How do you cover a surface where aromatic and aliphatic side chains lie among polar and charged ones? Burying the greasy groups is favorable, but every polar group that loses its water needs a new partner. That is the problem posed by this site, made of helices, strands and loops, on a DUF4019 domain-containing protein from an unclassified Novosphingobium.

Here is the target: MTISLALLALTALSSTEQAPATTSLSSSPVVVPTAVSEQAAVRSAEAFLALIDRDDWAASWQATHKSFQLLNTVDWWAKASDGVRGRVGKPITRRLERVDFTPAPPNGYWTVTFKARYAEAGEVTETLQMASEDGGWKVTGITAV

We start from a minibinder of 63 residues: NISDDEYLYYNFPEIVLLFKDLSEEDKKDVRKRFKEIHKNFDNPKEYEKGLQELLKIIKKKLQ

The predicted pose of the binder on its target:
């Protein structure tokens, strides 16, 4: 019970606003998927799950989207993930099942679904949502059922 | 079989995605509310209910 400090680290939102183009006909661009971004999102989801498979909760947390990190402390994530590991057991296999794109502003997100098998839980469907950040794709959420 | 635990890991990407668009004041409020919701992690029904309510609050803040 000793959370009484400061928070200062995250005020660095760079504002990239530019001189206003003045008038203009603005039409919002349609957010569309590309094969390159799909492959990048899948690789990032796989890299995240590799960290989870080693029980490296801190590294897995570091690989998530910044907004995930601001909402979920690393200590909470580690405790939650360790609890889930205790219930499902060791990972045995995993295969990519499907990849879907949602064209939500500003850059859409990819949903990457795996079928996994765990020693105690048996078959588990793992669904990861990936959003763009810093030129890459980062986990914003994971559901495992 | 894990049918009794619908959410082994929690999937609320909309909260995470919308959080970025909040003002700094609203981000502080949402983080405080999320911390209270986390106390219910071992109670999936209450945890999900809290997250659904928080999503409604976030959407209203962004109107």
């Amino acid at each position: 019970m000793t959370i009484s400090l400061a928070l200062l680290a995250l005020t660095a939102l760079s504002s990239t606003e530019q001189a206003p183009a003045t008038t203009s006909l603005s039409s919002s661009p349609v957010v569309v998927p590309t094969a390159v971004s799909e492959q990048a999102a899948v690789r990032s989801a796989e890299a995240f799950l590799a960290l989870i498979d080693r029980d490296d909760w801190a590294a897995s947390w570091q690989a998530t989207h910044k907004s995930f990190q601001l909402l979920n402390t690393v200590d909470w994530w580690a405790k939650a993930s360790d609890g889930v590991r205790g219930r499902v057991g060791k990972p045995i296999t995993r295969r990519l099942e499907r990849v879907d794109f949602t064209p939500a502003p500003p850059n859409g997100y990819w949903t990457v679904t795996f079928k996994a098998r765990y020693a105690e839980a048996g078959e588990v469907t793992e669904t990861l949502q990936m959003a763009s950040e810093d030129g890459g794709w980062k986990v914003t959420g994971i559901t495992a059922v | 079989n894990i049918s009794d635990d619908e959410y082994l890991y929690y999937n609320f990407p909309e909260i995470v995605l919308l959080f970025k668009d909040l003002s700094e004041e609203d981000k502080k409020d949402v983080r405080k509310r999320f911390k209270e919701i986390h106390k219910n992690f071992d109670n999936p029904k209450e945890y999900e209910k809290g997250l659904q309510e928080l999503l409604k609050i976030i959407k209203k803040k962004l109107q």

Each mutant is made from the parent, meaning the best design so far. All the structures and changes in binding come from computation, and none has been measured.

## Mutant 1

We begin with Y7K/Y10F/K20E/E46K, and the modelled interface improves. In the binder's first helix, Lys20 only grazes the target's Ser67, whereas Glu20 lies against both His65 and Ser67 and hydrogen bonds to them. A carboxylate is a good acceptor for such donors, so this may be the source of the gain. However, the pose also shifts, and three other positions change: binder residues 7 and 10 keep only light contacts, and 46 has no lasting one. All four mutations go forward.

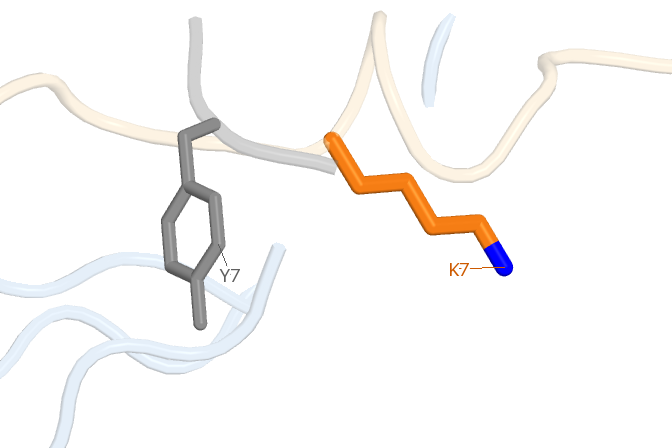
Y7K, with the old binder laid onto the new pose, the old side chain gray and the new one orange; target residues, blue in other close-ups, are too distant to be drawn. The close-ups each come from a single predicted structure, whose polar contacts are dashed; some don't hold up in repeat predictions, and the text doesn't count them.

## Mutant 2

With N11Q/P13A/R31K/E48D, the modelled interface deteriorates sharply, and the binder can no longer be placed reliably. In the parent, Pro13 rests on the target's Gln129 and Gly141, and Arg31 hydrogen bonds to the target backbone at Leu70. Disturbing either might matter, but we have no new contacts to compare. The parent stays.

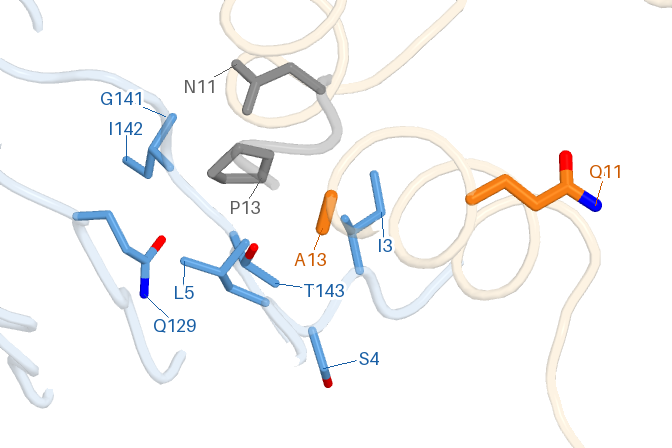
N11Q/P13A, laid onto the parent's pose, with target residues including Gln129, Gly141 and Ile142.

## Mutant 3

Next comes E14I/L17M/E20Q/Y47G, and the modelled interface deteriorates greatly, leaving no trustworthy pose. The parent's Leu17 sits on the target's Tyr109 and Thr140, and its Tyr47 on the target's Trp76. Glycine removes that ring and tends to destabilize a helix, while glutamine takes away the charge facing the target's His65. Any of these could contribute.

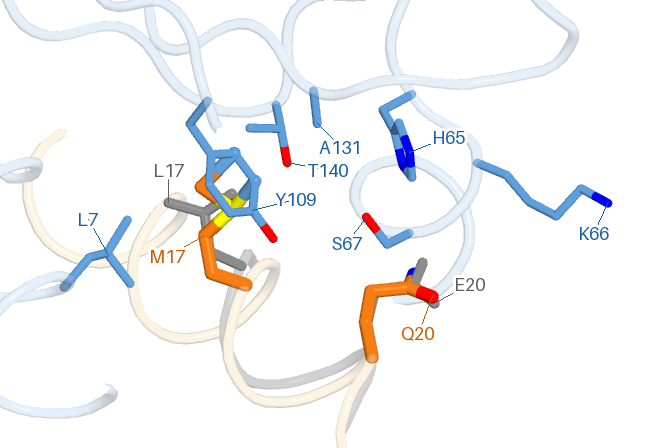
L17M/E20Q, with target residues including His65, Ser67, Tyr109 and Thr140.

## Mutant 4

D4S/P13L/I15L/E20I brings a large deterioration in the modelled interface. No dependable pose emerges, so we reason from the parent. Isoleucine cannot make the side-chain hydrogen bonds that binder Glu20 offers the target's His65 and Ser67, and leucine may fit poorly where the compact Pro13 meets the target strands.

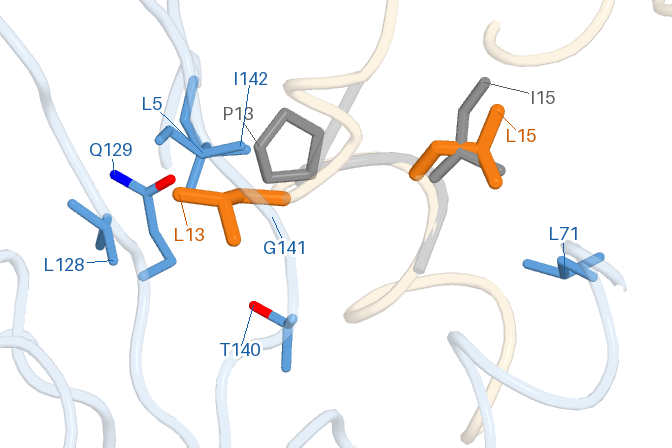
P13L/I15L, laid onto the parent's pose, near target Leu71, Gln129 and Gly141.

## Mutant 5

For Y9I/F10S/I15W/E48I, the modelled interface deteriorates, and the binder adopts a different pose. Position 9 keeps the target's Val84 but trades Ile142 for Trp77. Binder Ser10 hydrogen bonds to target Thr143, binder Trp15 finds target Ala104 and Pro105, and binder Ile48 meets target Leu71. Notice that these new contacts do not add up to a better design, perhaps because the rearranged binder fits less well overall.

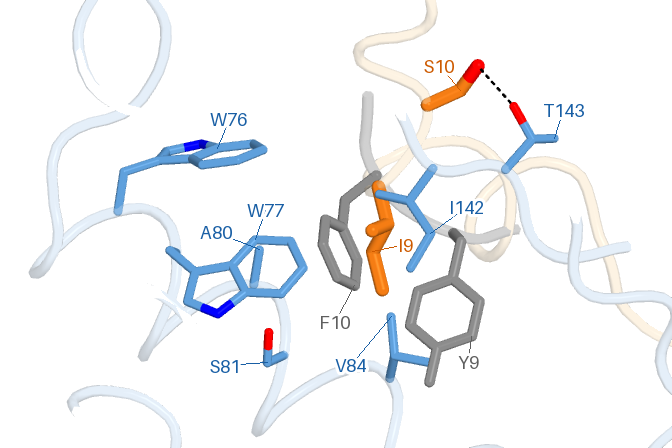
Y9I/F10S, with target residues including Trp77, Val84 and Thr143.

## Mutant 6

Now take I2Y/L8W/V16Y/H38W. The modelled interface deteriorates severely, with no credible placement of the binder. The parent's Val16 nestles among the target's Ser67, Phe68 and Thr140, and its His38 hydrogen bonds to the target's Asn72. Every replacement is a larger aromatic residue, so crowding is a reasonable guess.

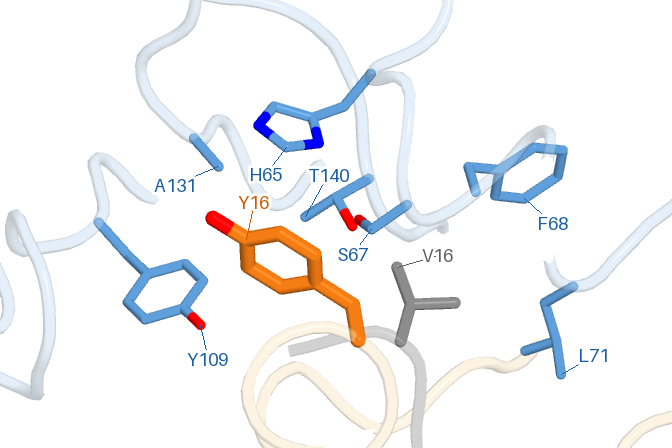
V16Y among target residues including His65, Ser67, Phe68 and Thr140.

## Mutant 7

Under L8M/P13D/H38W/F41V, the modelled interface deteriorates markedly, and the binder sits differently. Its Trp38 makes extensive contact, including with the target's Phe68, Trp76 and Trp77. But position 13 leaves the target's Gln129 and Gly141, and position 41 abandons Trp76 and Ala80 for Ile142 and Thr143. One well-surrounded tryptophan apparently cannot make up for the lost arrangement.

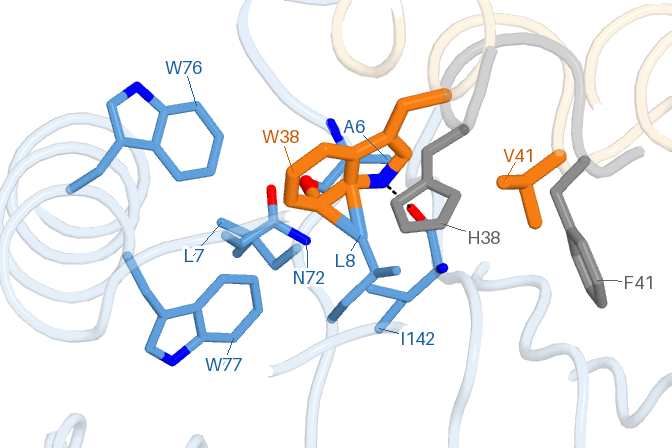
H38W/F41V, with the old binder laid onto the new pose, near target Asn72, Trp76, Trp77 and Ile142.

## Mutant 8

E6K/F41D/P44L makes the modelled interface deteriorate steeply, and the pose becomes uncertain. The parent's Phe41, in a loop, covers the target's Trp76 and Ala80, a nonpolar patch that should suit aspartate badly. E6K also puts a positive charge near the target's Arg87, which may add to the trouble.

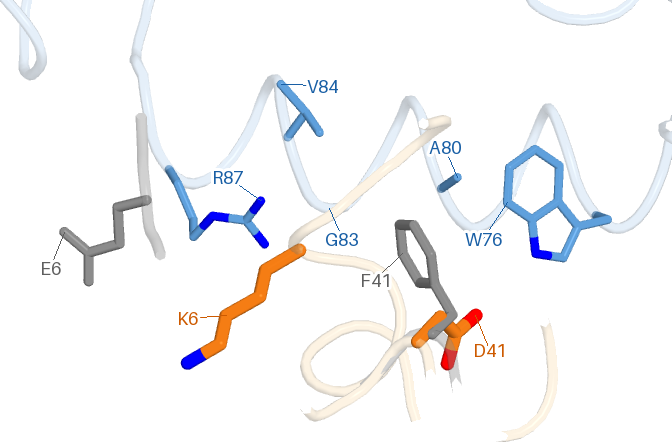
F41D/E6K, laid onto the parent's pose, with target Trp76, Ala80, Val84 and Arg87.

## Mutant 9

With N11S/R31K/F34Q/H38N, the modelled interface improves greatly. Binder Ser11 settles against target Gly141, which asparagine only brushes. In the second helix, Asn38 keeps the hydrogen bond that histidine makes to target Asn72, stays against target Trp76, and adds a bond to it through its own backbone. Gln34 still lies on target Leu71, while position 31 exchanges a hydrogen bond to target Leu70 for simple packing.

The pose shifts too, bringing binder Val16 onto target His65 and binder Phe41 onto target Val84, although binder Glu20 now approaches the like charge of target Glu133. Smaller side chains may allow closer seating, but no single mutation can claim the credit. This is our new parent.

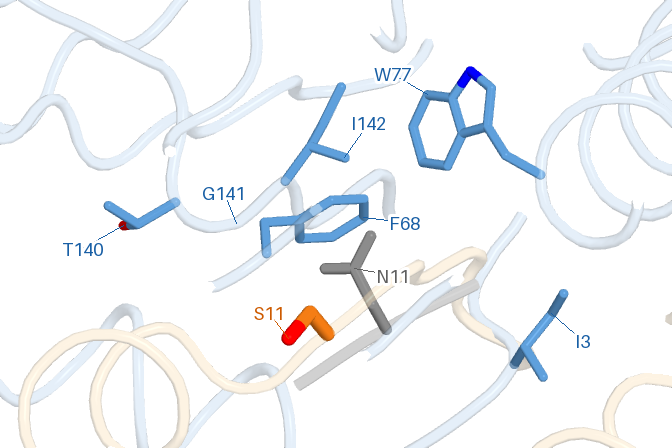
N11S, with target residues including Thr140, Gly141 and Ile142.

## Mutant 10

K7N/F12W/F41W causes the modelled interface to deteriorate. Binder position 7 loses its hold on the target's Val145, and Trp12, like the phenylalanine it replaces, finds no lasting partner. Trp41 retains the target's Trp76 and Ala80 but reaches Lys79 instead of Val84. Giving up those valine contacts may be the cost.

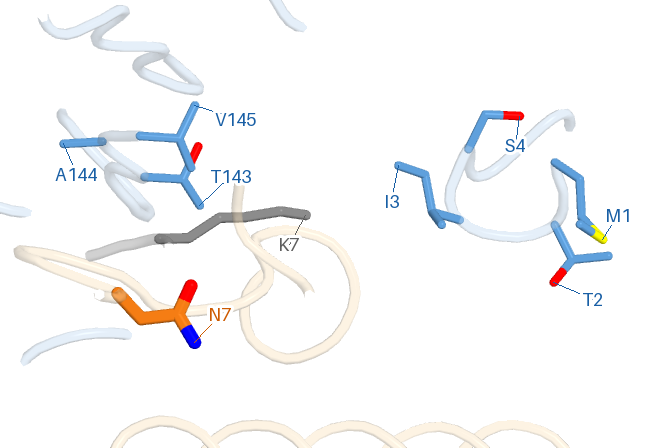
K7N, with target residues including Thr143, Ala144 and Val145.

## Mutant 11

The next set is Y9E/P44M/Y47V, and the modelled interface deteriorates badly, with no reliable pose. In this parent, Tyr9 lies against the target's Ile3 and Ser4, and Tyr47 against the target's Trp76. Replacing those rings with a carboxylate and a short branched side chain plausibly removes useful packing.

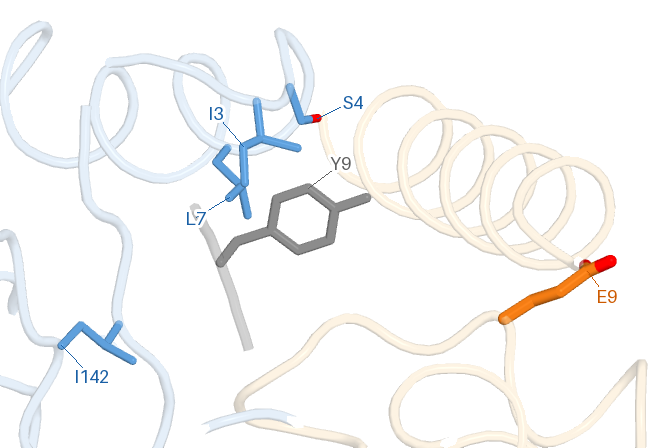
Y9E, laid onto the parent's pose, with target Ile3, Ser4, Leu7 and Ile142.

## Mutant 12

When we apply F12L/F19T/Q34M/F41M, the modelled interface deteriorates. Binder Phe19 spans the target's Ser67, Leu70 and Leu71, whereas threonine reaches only Leu71. Met41 swaps the target's Val84 for Lys79. The shifted pose has its attractions: binder Glu20 leaves target Glu133 and forms a salt bridge with target Lys66, and binder Lys27 meets target Leu70. The lost aromatic packing seems to outweigh them.

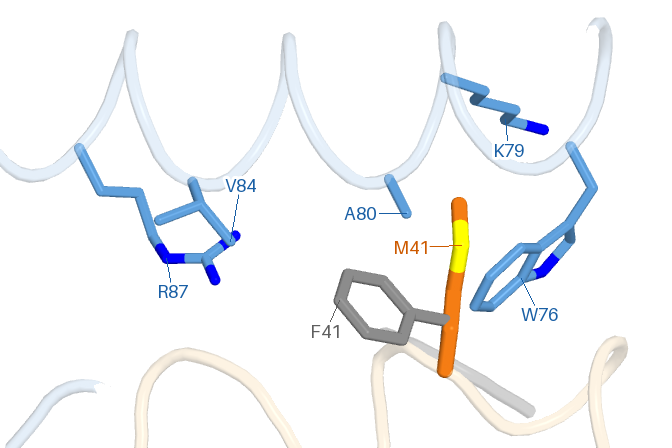
F41M, with target Trp76, Lys79, Ala80, Val84 and Arg87.

## Mutant 13

E6D/Q34M/N38K/E48I gives a deterioration in the modelled interface. Binder Lys38 hydrogen bonds to the target's Asn72 and the backbone of Leu71, but the backbone bond to Trp76 disappears. As the pose shifts, binder Tyr47 also leaves that tryptophan, while binder Ser11 gains a bond to the target backbone at Thr140. Poorer engagement of the tryptophan is one possible explanation.

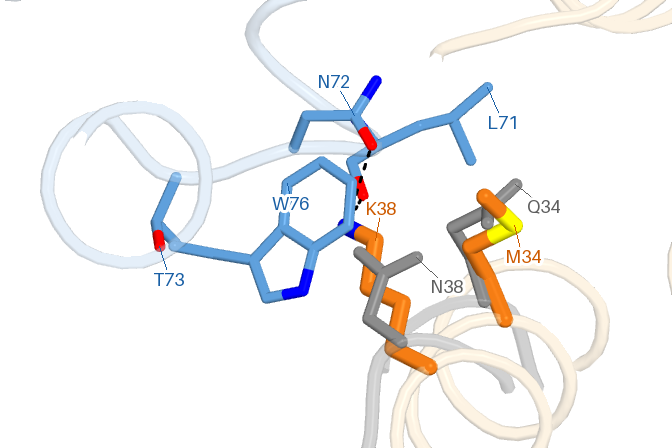
N38K/Q34M, with target Leu71, Asn72, Thr73 and Trp76.

## Mutant 14

With Y9H/P13A/E48D, the modelled interface deteriorates. Binder His9 keeps the target's Ile3 but loses Ser4, while binder Ala13 keeps the target's Gln129 and adds Thr140. The like-charge approach between binder Glu20 and target Glu133 also disappears. These mixed changes do not really explain the result.

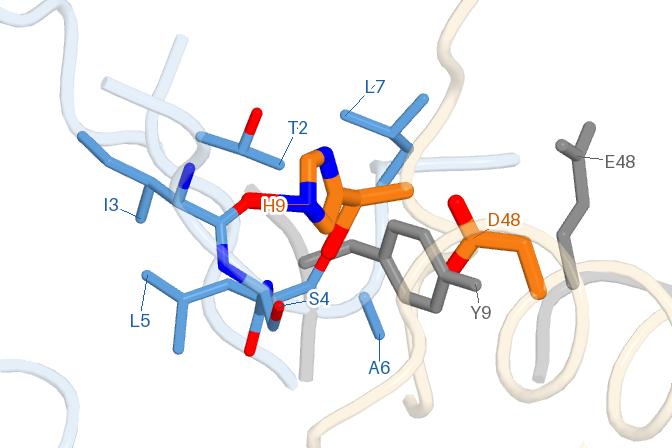
Y9H/E48D, with the old binder laid onto the new pose, beside target residues Thr2 through Leu7.

## Mutant 15

Now consider D42G/K56E/K60E. The modelled interface improves, yet none of these positions, one in a loop and two in the third helix, holds a steady contact before or after. Glycine might ease the loop's geometry, or the more negative charge might act indirectly. The pose does shift, and in it binder Tyr9 lies among the target's Trp77, Ser81 and Val84, while binder Glu6 pairs with target Arg87. We carry all three mutations forward.

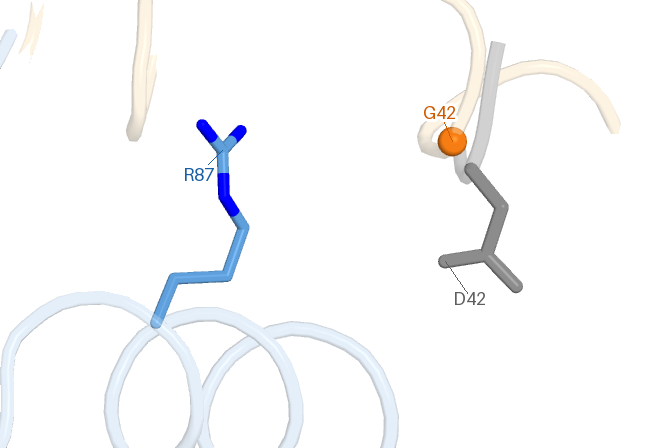
D42G, with the target's Arg87.

## Mutant 16

On making E14Q/Q34K/N38G/Y47F, we see the modelled interface deteriorate sharply. Binder Gly38 preserves the backbone hydrogen bond to target Trp76, but has no side chain to rest on that ring or bond to target Asn72. Binder Lys34 picks up a bond to that asparagine, and Phe47 still meets the tryptophan. Meanwhile, binder Ser11 switches its bond along the target backbone from Ile142 to Thr140. Glycine is a natural suspect, especially in a helix, though it is not tested alone.

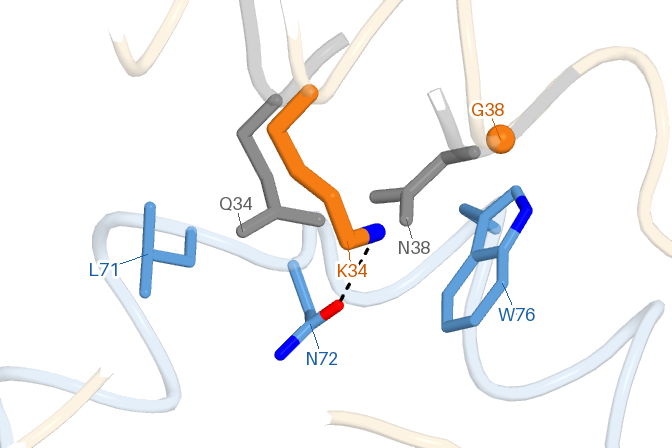
Q34K/N38G, with target Leu71, Asn72 and Trp76.

## Mutant 17

Y9E/E14D/E20L leads to a severe deterioration of the modelled interface, and no convincing pose is found. The parent's Tyr9 contacts the target's Trp77, Val84 and Ile142 through Ala144, and hydrogen bonds to Ser81. A charged glutamate would probably be costly in these largely nonpolar surroundings. Putting leucine beside the target's His65 may contribute as well.

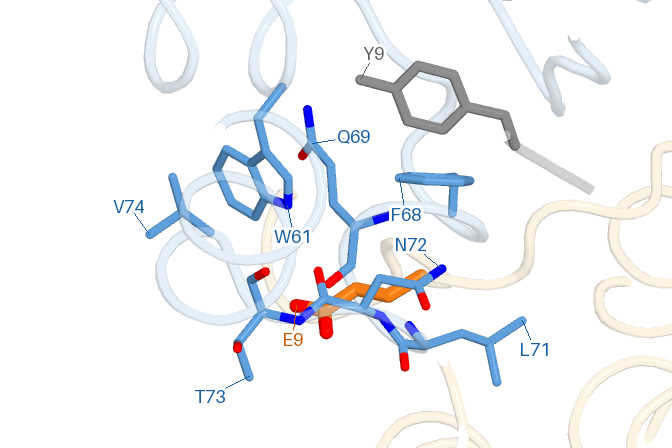
Y9E, laid onto the parent's pose, with target residues including Trp61, Phe68, Leu71 and Asn72.

## Mutant 18

With E6M/E14L/V16E/V30N, the modelled interface deteriorates greatly, and the binder's position is unresolved. Methionine cannot keep binder Glu6's salt bridge to target Arg87. V16E introduces a charge where valine fits against the target's His65, Ser67, Phe68 and Thr140. Both are plausible causes, and the parent stays.

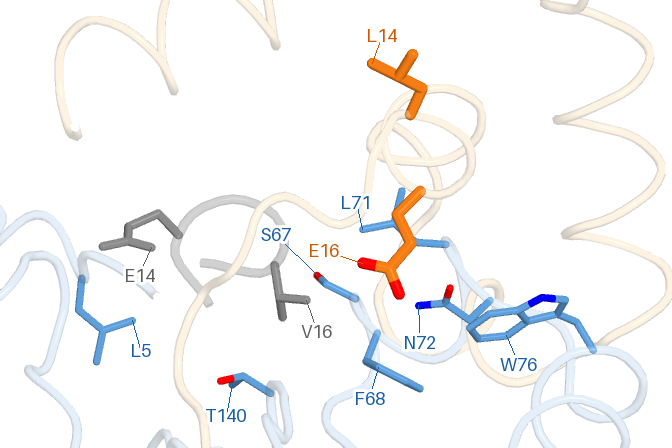
V16E/E14L, laid onto the parent's pose, with target residues including Ser67, Phe68 and Thr140.

## What this target asks of a binder

The best design is mutant 15, which also inherits the mutations of mutants 1 and 9. Its interface is confidently predicted and, in the model, greatly improved over the start.

Here is its sequence: NISDDEKLYFSFPEIVLLFEDLSEEDKKDVKKRQKEINKNFGNPKKYEKGLQELLEIIKEKLQ

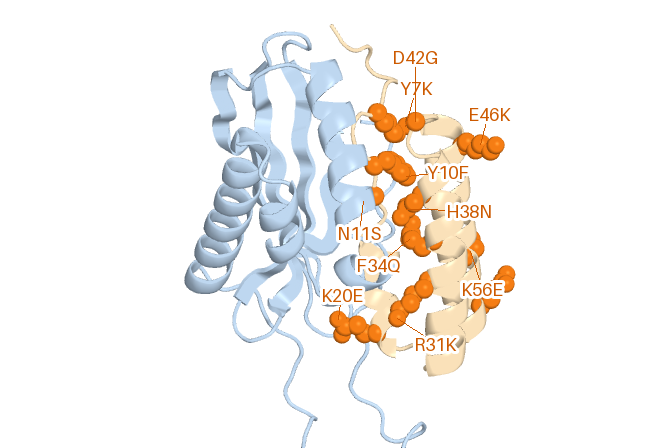
The whole final complex, with the target pale blue, the binder pale orange and side chains that differ from the start as orange spheres.

The predictions favor a binder that engages three neighboring regions. First, an early loop runs along the target strand from Gly141 to Val145. Binder Leu8 and Tyr9 pair their backbones with target Ala144 and supply nonpolar packing, while a small, polar Ser11 bonds to the strand. Binder Lys7 rests on target Val145, and an acidic residue at 6 meets target Arg87.

Second, the first helix presents compact nonpolar residues, Pro13, Val16 and Leu17, toward the target's Phe68, Tyr109, Gln129 and Thr140, with an aromatic Phe19 over the target's Leu70 and Leu71. Glutamate at 20 lies beside target His65, despite the nearby Glu133.

Third, the binder surrounds target Trp76 with Asn38, Phe41 and Tyr47: a short amide that also bonds to target Asn72, and two aromatic rings. Binder Gln34 covers target Leu71 alongside.

Because the mutations come in groups, these preferences are inferences. Still, the predictions disfavor mutants that put acidic residues at binder positions 9, 13, 16 or 41, strip down the side chains at 19, 38 or 47, or crowd 16, 38 or 41 with larger rings.